Designing a minibinder for a Spirochaetota polymer-forming cytoskeletal protein

A methionine, with its flexible, oily side chain, sits in a loop just past one of the strands that form this site. The target is a polymer-forming cytoskeletal protein from Spirochaetota, possibly a single domain of it. All structures and outcomes here are computed from modelled complexes rather than measured.

Target sequence: MQALLMGPRRKPRDKPLLHATELSASTKLQGDLRADGSLLLKGNYAGTLASSSHVTIDREAVMESCTLTSLSLSVFGRFSGTIHAEGFVEILGKASVSALIDAPRVEIADTAHFEGQIRMPGVGD

Starting binder sequence: QKYKGYLPTLKIILEPRKGKGGIPVWVLTGIVEVGGDEITFYAQFKSEKIMNETFKRLMKIKKKYKNDPDKLIEETKKLYEEAKEKHGAEVEIS

Backbone model:
Amino acid sequence: MQALLMGPRRKPRDKPLLHATELSASTKLQGDLRADGSLLLKGNYAGTLASSSHVTIDREAVMESCTLTSLSLSVFGRFSGTIHAEGFVEILGKASVSALIDAPRVEIADTAHFEGQIRMPGVGD
Amino acid sequence: QKYKGYLPTLKIILEPRKGKGGIPVWVLTGIVEVGGDEITFYAQFKSEKIMNETFKRLMKIKKKYKNDPDKLIEETKKLYEEAKEKHGAEVEIS
Repeated sequence: MQALLMGPRRKPRDKPLLHATELSASTKLQGDLRADGSLLLKGNYAGTLASSSHVTIDREAVMESCTLTSLSLSVFGRFSGTIHAEGFVEILGKASVSALIDAPRVEIADTAHFEGQIRMPGVGD
Repeated sequence: QKYKGYLPTLKIILEPRKGKGGIPVWVLTGIVEVGGDEITFYAQFKSEKIMNETFKRLMKIKKKYKNDPDKLIEETKKLYEEAKEKHGAEVEIS
């Protein structure tokens, strides 16, 4: 409607905001999810997850049979599957992770549990 | 005995890197904190397989000795010394 009342040069435009996506603790999803911003997962998820930014898997979240691709990742909950991170992966708190991790840096807190393997990203073998 | 009455923490960091001439290497760092002290165990491996095997053994040591700081340090030291002596890893303990 505002476009119909336009002045000769007027261009109403808000500056785009980065979106952060949060999936609540009651969420149960299966499938493919792509986010162009940060992603906070509090519920249960299975499938393929991709973010161009940071992903947080919160304390009560359960991620099973997931392939996750992100810039960076913080895990406080449970994760099984495969992780591809361009930056870092942190396994924190009492997290429980069973995964193949392809990342240039993986940090595992004292209280966290991890089973799996670490591979060098983008090198092959 | 040195740390009787203290609970240790052991943080683990894994870092694939490019070494000299761009040759891939794998870094496994264990950081023990106990009684206000910090001990850093550093190893650089040329084999992804050996690094991952050593990492799995380190995770087992962490779990087994989470309440025994002197044994945690002793067993971690033995693991890193083995990496140097048997697998040719570049090792530093500081």

The 94-residue binder pairs its first strand with the target's Val106 and Ile108, sets its first helix against Phe114 and Ile118, and touches that methionine, Met120, from two strands. Residues numbered above 100 are the target's, and all others are the binder's. Each design makes one replacement in the incumbent, the best design so far.

1. In the helix, Asn52 rests against Gln117 and hydrogen-bonds to the Ile118 backbone. How does p.Asn52Gln alter the interaction? It is predicted to be greatly diminished. Gln52 keeps the hydrogen bond but leaves Gln117, while Leu14 loses Val106 and Glu48 loses its packing on Arg119. The longer side chain probably makes that bond only by shifting its neighbours.

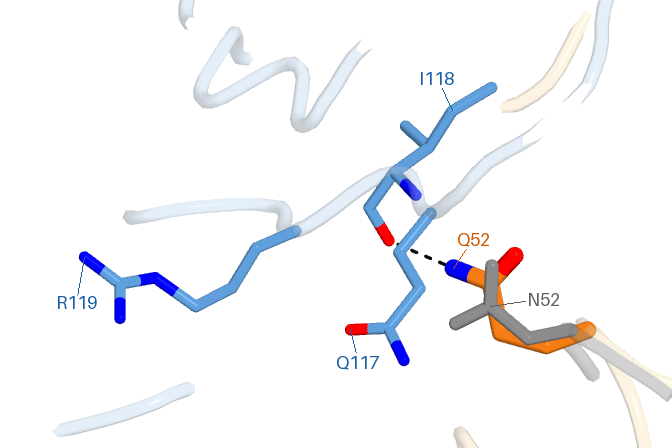
Replacement p.Asn52Gln near Gln117, Ile118 and Arg119, with the old side chain gray, the new one orange and target residues blue. In every panel, a dashed line is a polar contact in that particular model; only those that persist from model to model count as bonds in the text.

2. Tyr6 lies in a loop with no lasting target contact. Does p.Tyr6Phe leave binding better or worse than the incumbent's? Neither; predicted binding is about equal. Phe6 also stays clear of the target, so the missing hydroxyl seems unimportant, and Tyr6 stays.

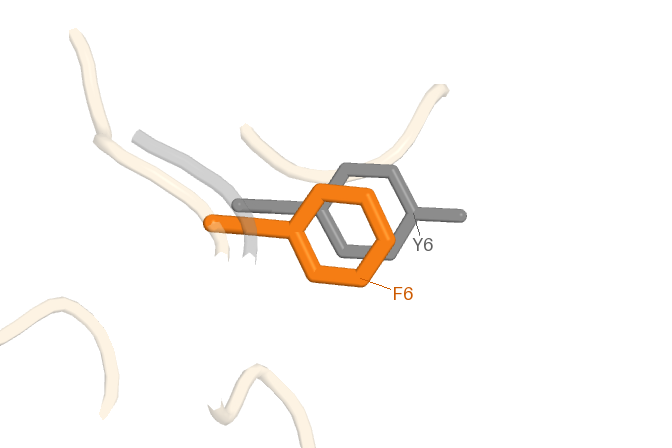
Replacement p.Tyr6Phe, with no target residue near enough to draw.

3. Pro24, in the second strand, grazes Met120. Does p.Pro24Ile weaken or strengthen binding? It weakens it sharply in the model. Ile24 reaches Val123 and Phe55 gains Ile118, but Ile13 loses Arg105 and Asn52 loses Gln117. These trades do not clearly explain so large a drop.

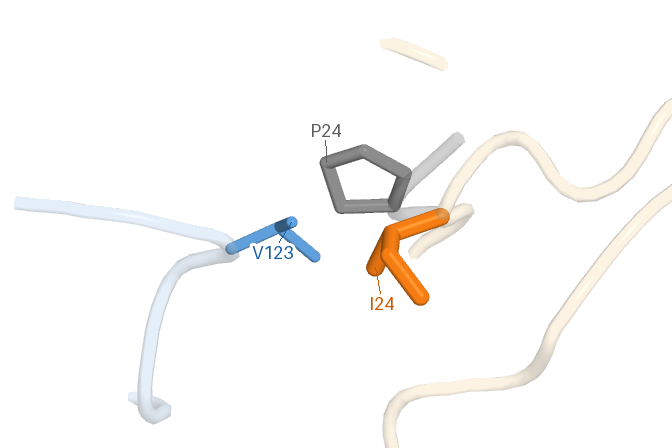
Replacement p.Pro24Ile near Val123, with the old binder laid onto the new pose.

4. Glu15, in the first strand, lies against Arg105 and forms a salt bridge with it. Would p.Glu15Asp give the target a stronger partner? No, a much weaker one is predicted. Asp15 only brushes Pro104 and Met120, and the backbone bond from Leu10 to Asp110 disappears too. Aspartate keeps the charge but is apparently too short for the bridge.

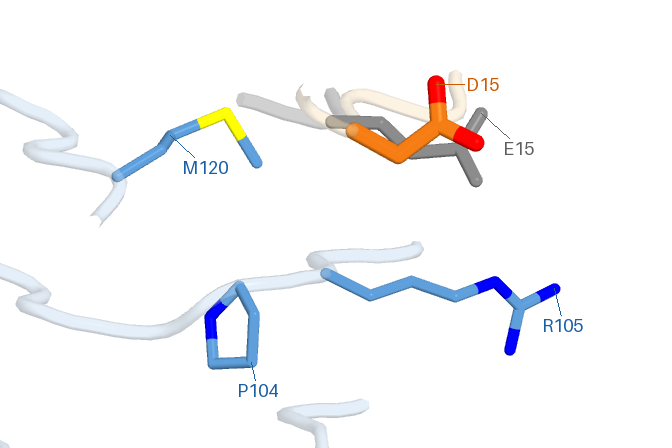
Replacement p.Glu15Asp near Pro104, Arg105 and Met120.

5. With Glu15 still bridging to Arg105 in the incumbent, what does p.Glu15Leu do to the interaction? The computed interaction is much diminished. Leu15 hardly meets Pro104, Arg105 or Met120. New contacts form nearby with Met120 and Val123, but Leu10 again loses its bond to Asp110. Together, the two replacements suggest that this position needs both charge and reach.

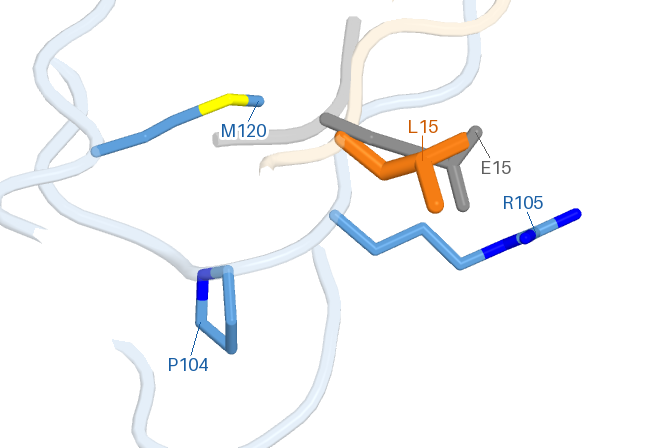
Replacement p.Glu15Leu near Pro104, Arg105 and Met120.

6. Trp26, in the second strand, presses on Met120. Is binding better or worse with p.Trp26Phe? Better, by prediction, and this design becomes the incumbent. Phe26 still meets Met120, and Phe55 gains Ile118, although Ile13 and Glu15 lose packing on Arg105. The smaller ring may suit the methionine while letting the surfaces settle together.

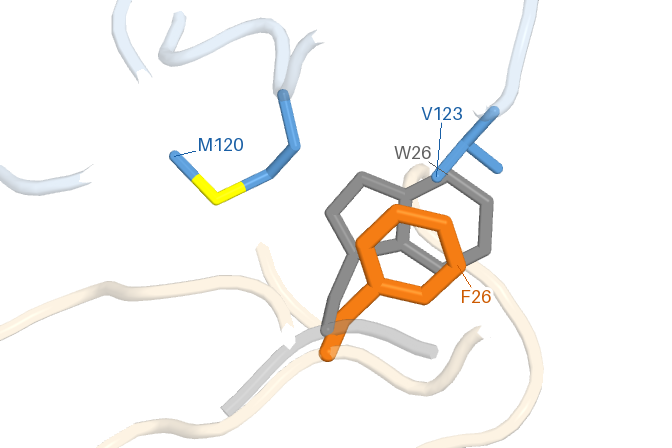
Replacement p.Trp26Phe near Met120 and Val123.

7. Leu14, in the first strand, pairs backbones with Val106 and packs against Val106 and Ile118. Does p.Leu14Ala weaken or strengthen binding? It is expected to weaken it greatly. Ala14 keeps the pairing and the Ile118 contact but loses the packing on Val106. A lone methyl probably leaves this hydrophobic space underfilled.

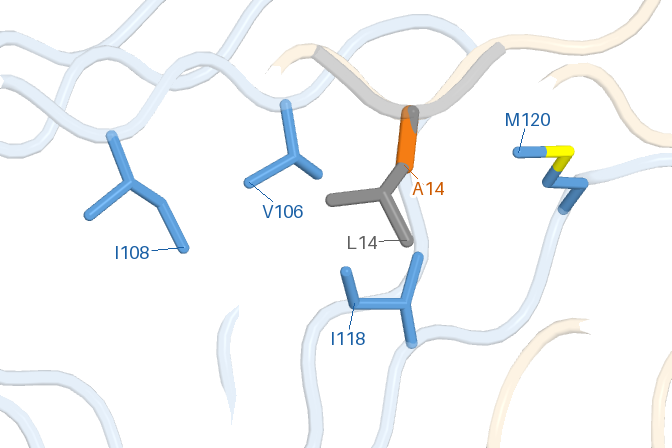
Replacement p.Leu14Ala near Val106, Ile108, Ile118 and Met120.

8. Lys56, in the helix, only skims Gly116 and Gln117. Does p.Lys56Tyr make a stronger partner? No, the model gives a far weaker one. Tyr56 lies against Gly116 and hydrogen-bonds to its backbone, but Met59 leaves Phe114 and Lys62 loses its bond to Ala112. The bulky ring may win its contact by displacing the rest of the helix.

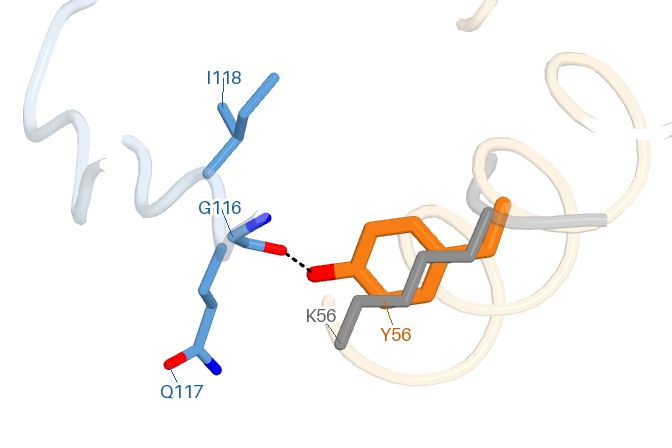
Replacement p.Lys56Tyr near Gly116, Gln117 and Ile118.

9. Further along the helix, Met59 leans on Phe114. How does p.Met59Phe change the interaction? It is diminished in the prediction. Phe59 meets His113 instead, and Lys62 loses its bond to Ala112. A rigid ring seems less able than a flexible methionine to fit beside Phe114.

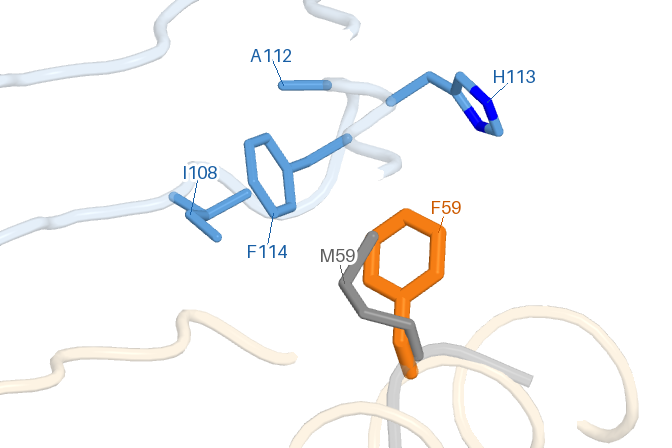
Replacement p.Met59Phe near Ile108, Ala112, His113 and Phe114.

10. Glu48, in the helix, lies against Arg119 and hydrogen-bonds to the Met120 backbone. Does p.Glu48Gln leave binding better or worse? Far worse, as modelled. Gln48 keeps both contacts, so they do not explain the result. The negative charge may matter beside Arg119, or may make a better acceptor for the backbone bond.

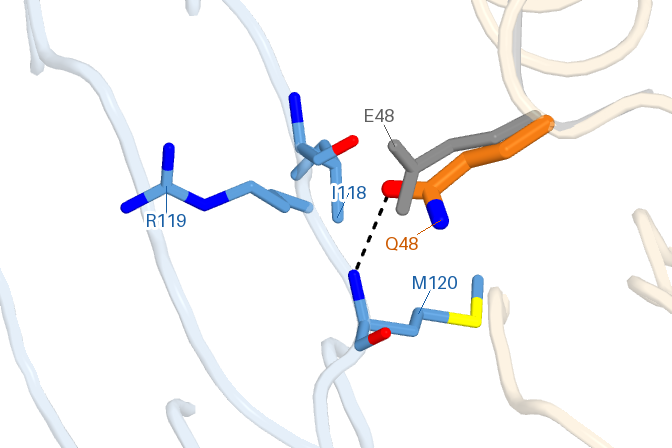
Replacement p.Glu48Gln near Ile118, Arg119 and Met120.

11. Ile13, midway along the first strand, rests on Glu107. Does p.Ile13Pro weaken or strengthen binding? Predicted binding weakens severely. No reliable pose emerges, so new contacts cannot be assigned. Proline lacks a backbone NH and distorts strands, which would plausibly upset the pairing on either side.

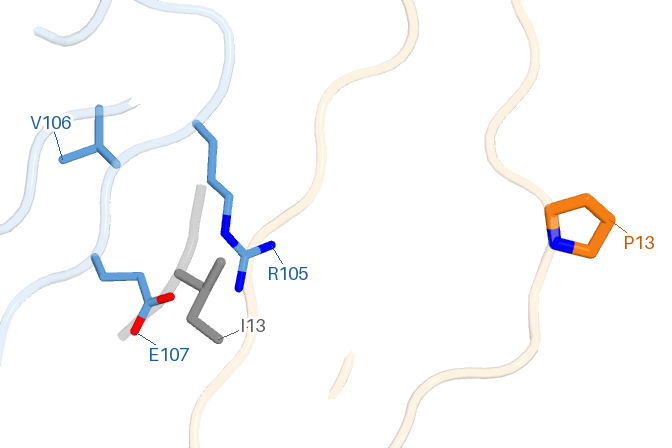
Replacement p.Ile13Pro near Arg105, Val106 and Glu107, with the variant laid onto the earlier design's pose.

12. Leu10, early in that strand, makes a backbone hydrogen bond to Asp110. Would p.Leu10Ala give the target a stronger partner? No, an equivalent one is predicted, and Leu10 stays. Ala10 keeps the bond, which needs no particular side chain. Lys62 loses its bond to Ala112 here too, suggesting that this loss alone does not explain designs 8 and 9.

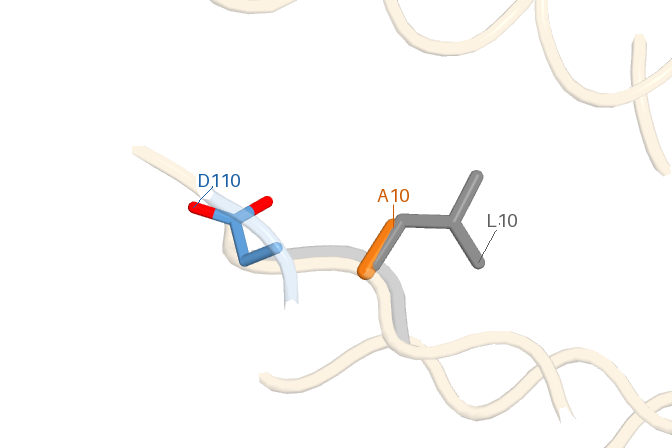
Replacement p.Leu10Ala near Asp110.

13. The incumbent's Ile13 still rests on Glu107. How does p.Ile13Thr affect the interaction? The modelled interaction is greatly diminished. Thr13 trades Glu107 for Arg105, while Met59 gains Ile108. Threonine suits strands, so backbone shape is probably only part of the requirement here, with isoleucine's larger nonpolar surface also counting.

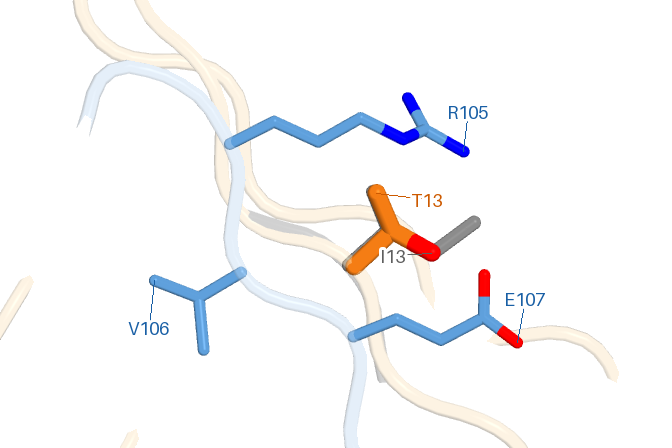
Replacement p.Ile13Thr near Arg105, Val106 and Glu107.

14. Pro16, further along the first strand, touches Pro104 and Met120. Is binding better or worse with p.Pro16Arg? It is predicted to be better, and this design becomes the incumbent. Arg16 pairs backbones with Pro104 and lies along Met120, Pro121 and Gly122. Glu15 regains packing on Arg105, though Glu48 loses Arg119 and Lys62 loses Ala112. Replacing proline supplies a backbone NH, which likely extends the strand pairing.

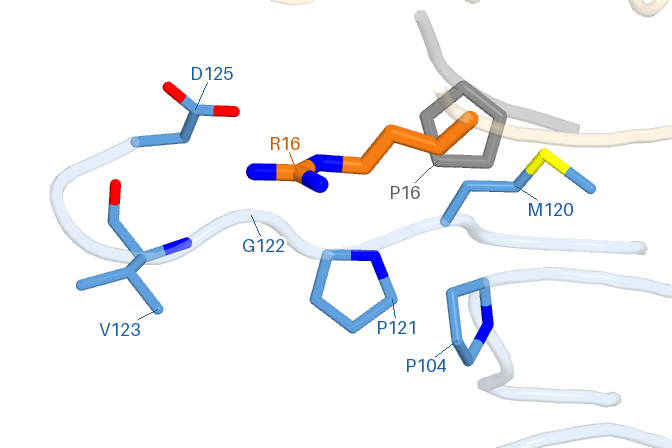
Replacement p.Pro16Arg near Pro104, Met120, Pro121 and Gly122.

15. Pro24, in the second strand, now has no lasting target contact. Does p.Pro24Arg weaken or strengthen binding? Neither; computed binding is steady, and Pro24 stays. Arg24 merely grazes Pro121, Gly122 and Asp125. A flexible, polar side chain may be easier to accommodate at this edge than isoleucine, although that was tried in an earlier incumbent.

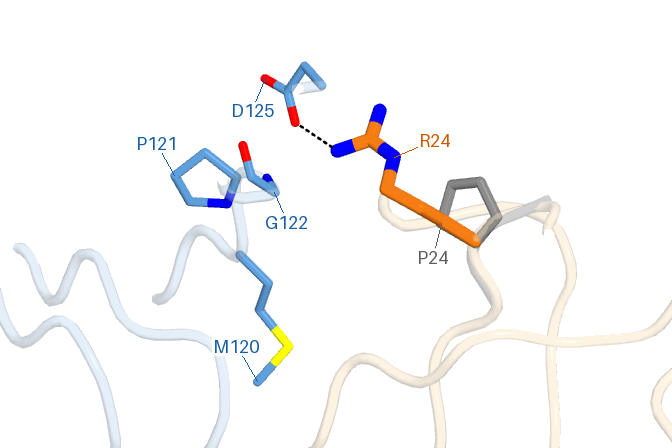
Replacement p.Pro24Arg near Met120, Pro121, Gly122 and Asp125.

16. From the helix, Phe55 nestles against Ile108, Phe114 and Ile118. Does p.Phe55Tyr make a stronger partner? No, a weaker one is expected. Tyr55 keeps Ile108 and Phe114 but loses Ile118. The added hydroxyl probably fits poorly among these nonpolar side chains.

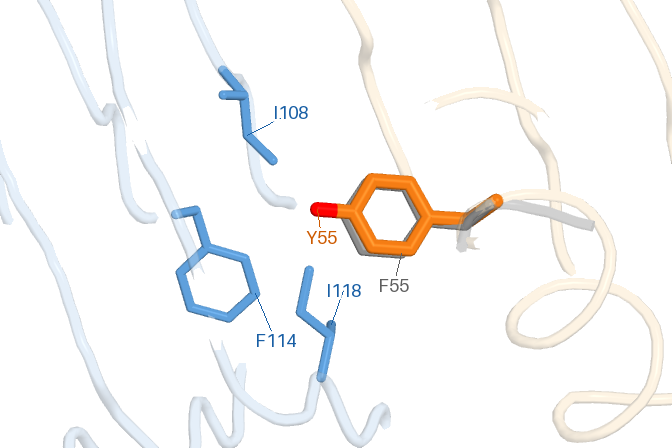
Replacement p.Phe55Tyr near Ile108, Phe114 and Ile118.

17. Arg16 pairs backbones with Pro104 and touches Met120, Pro121 and Gly122. How does p.Arg16Gln alter the interaction? It leaves the predicted interaction about the same, and Arg16 stays. Gln16 keeps all but the Pro121 contact, while Phe26 and Glu48 gain Val123. This suggests that the advantage over proline comes from the backbone bond rather than from arginine's charge.

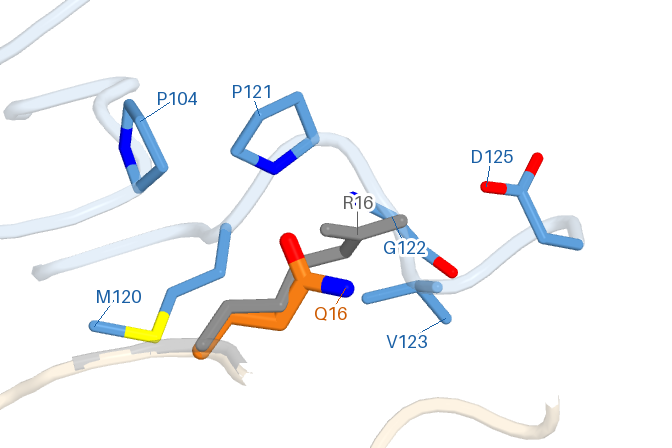
Replacement p.Arg16Gln near Pro104, Met120, Pro121 and Gly122.

The best overall is design 14, which carries p.Trp26Phe and p.Pro16Arg. It has a confidently modelled interface and is predicted to bind far better than the starting binder.

Final binder sequence: QKYKGYLPTLKIILERRKGKGGIPVFVLTGIVEVGGDEITFYAQFKSEKIMNETFKRLMKIKKKYKNDPDKLIEETKKLYEEAKEKHGAEVEIS

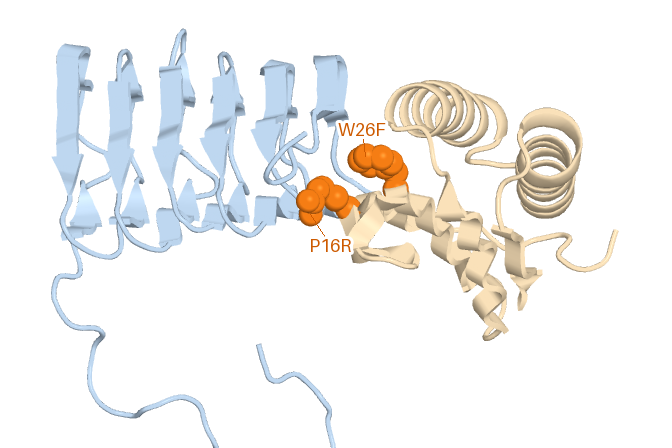
The whole final complex, with the target pale blue, the binder pale orange and the side chains that differ from the start as orange spheres.

For this target, the predictions favor a regular binder strand whose positions 10, 12, 14 and 16 make backbone bonds to Asp110, Ile108, Val106 and Pro104. Along it they favor isoleucine at 13, leucine's bulk at 14, glutamate at 15 to reach Arg105, and a residue with a backbone NH, such as arginine or glutamine, at 16. Phenylalanine at 26 suits Met120.

In the helix, they favor Glu48 and Asn52 for bonding to the target's backbone, Phe55 for the hydrophobic patch of Ile108, Phe114 and Ile118, and methionine over phenylalanine at 59. The binder's Lys11 bridges to Glu107 and its Lys62 bonds to the backbone of Ala109 and Asp110, but neither is tested by replacement.

Positions 6 and 10 tolerate the changes tried, and 24 accepts arginine but fares badly with isoleucine. The predictions argue against proline in the paired strand, smaller side chains at 13 to 15, loss of charge at 15 or 48, a longer amide at 52, a hydroxyl at 55, and new aromatic rings at 56 or 59.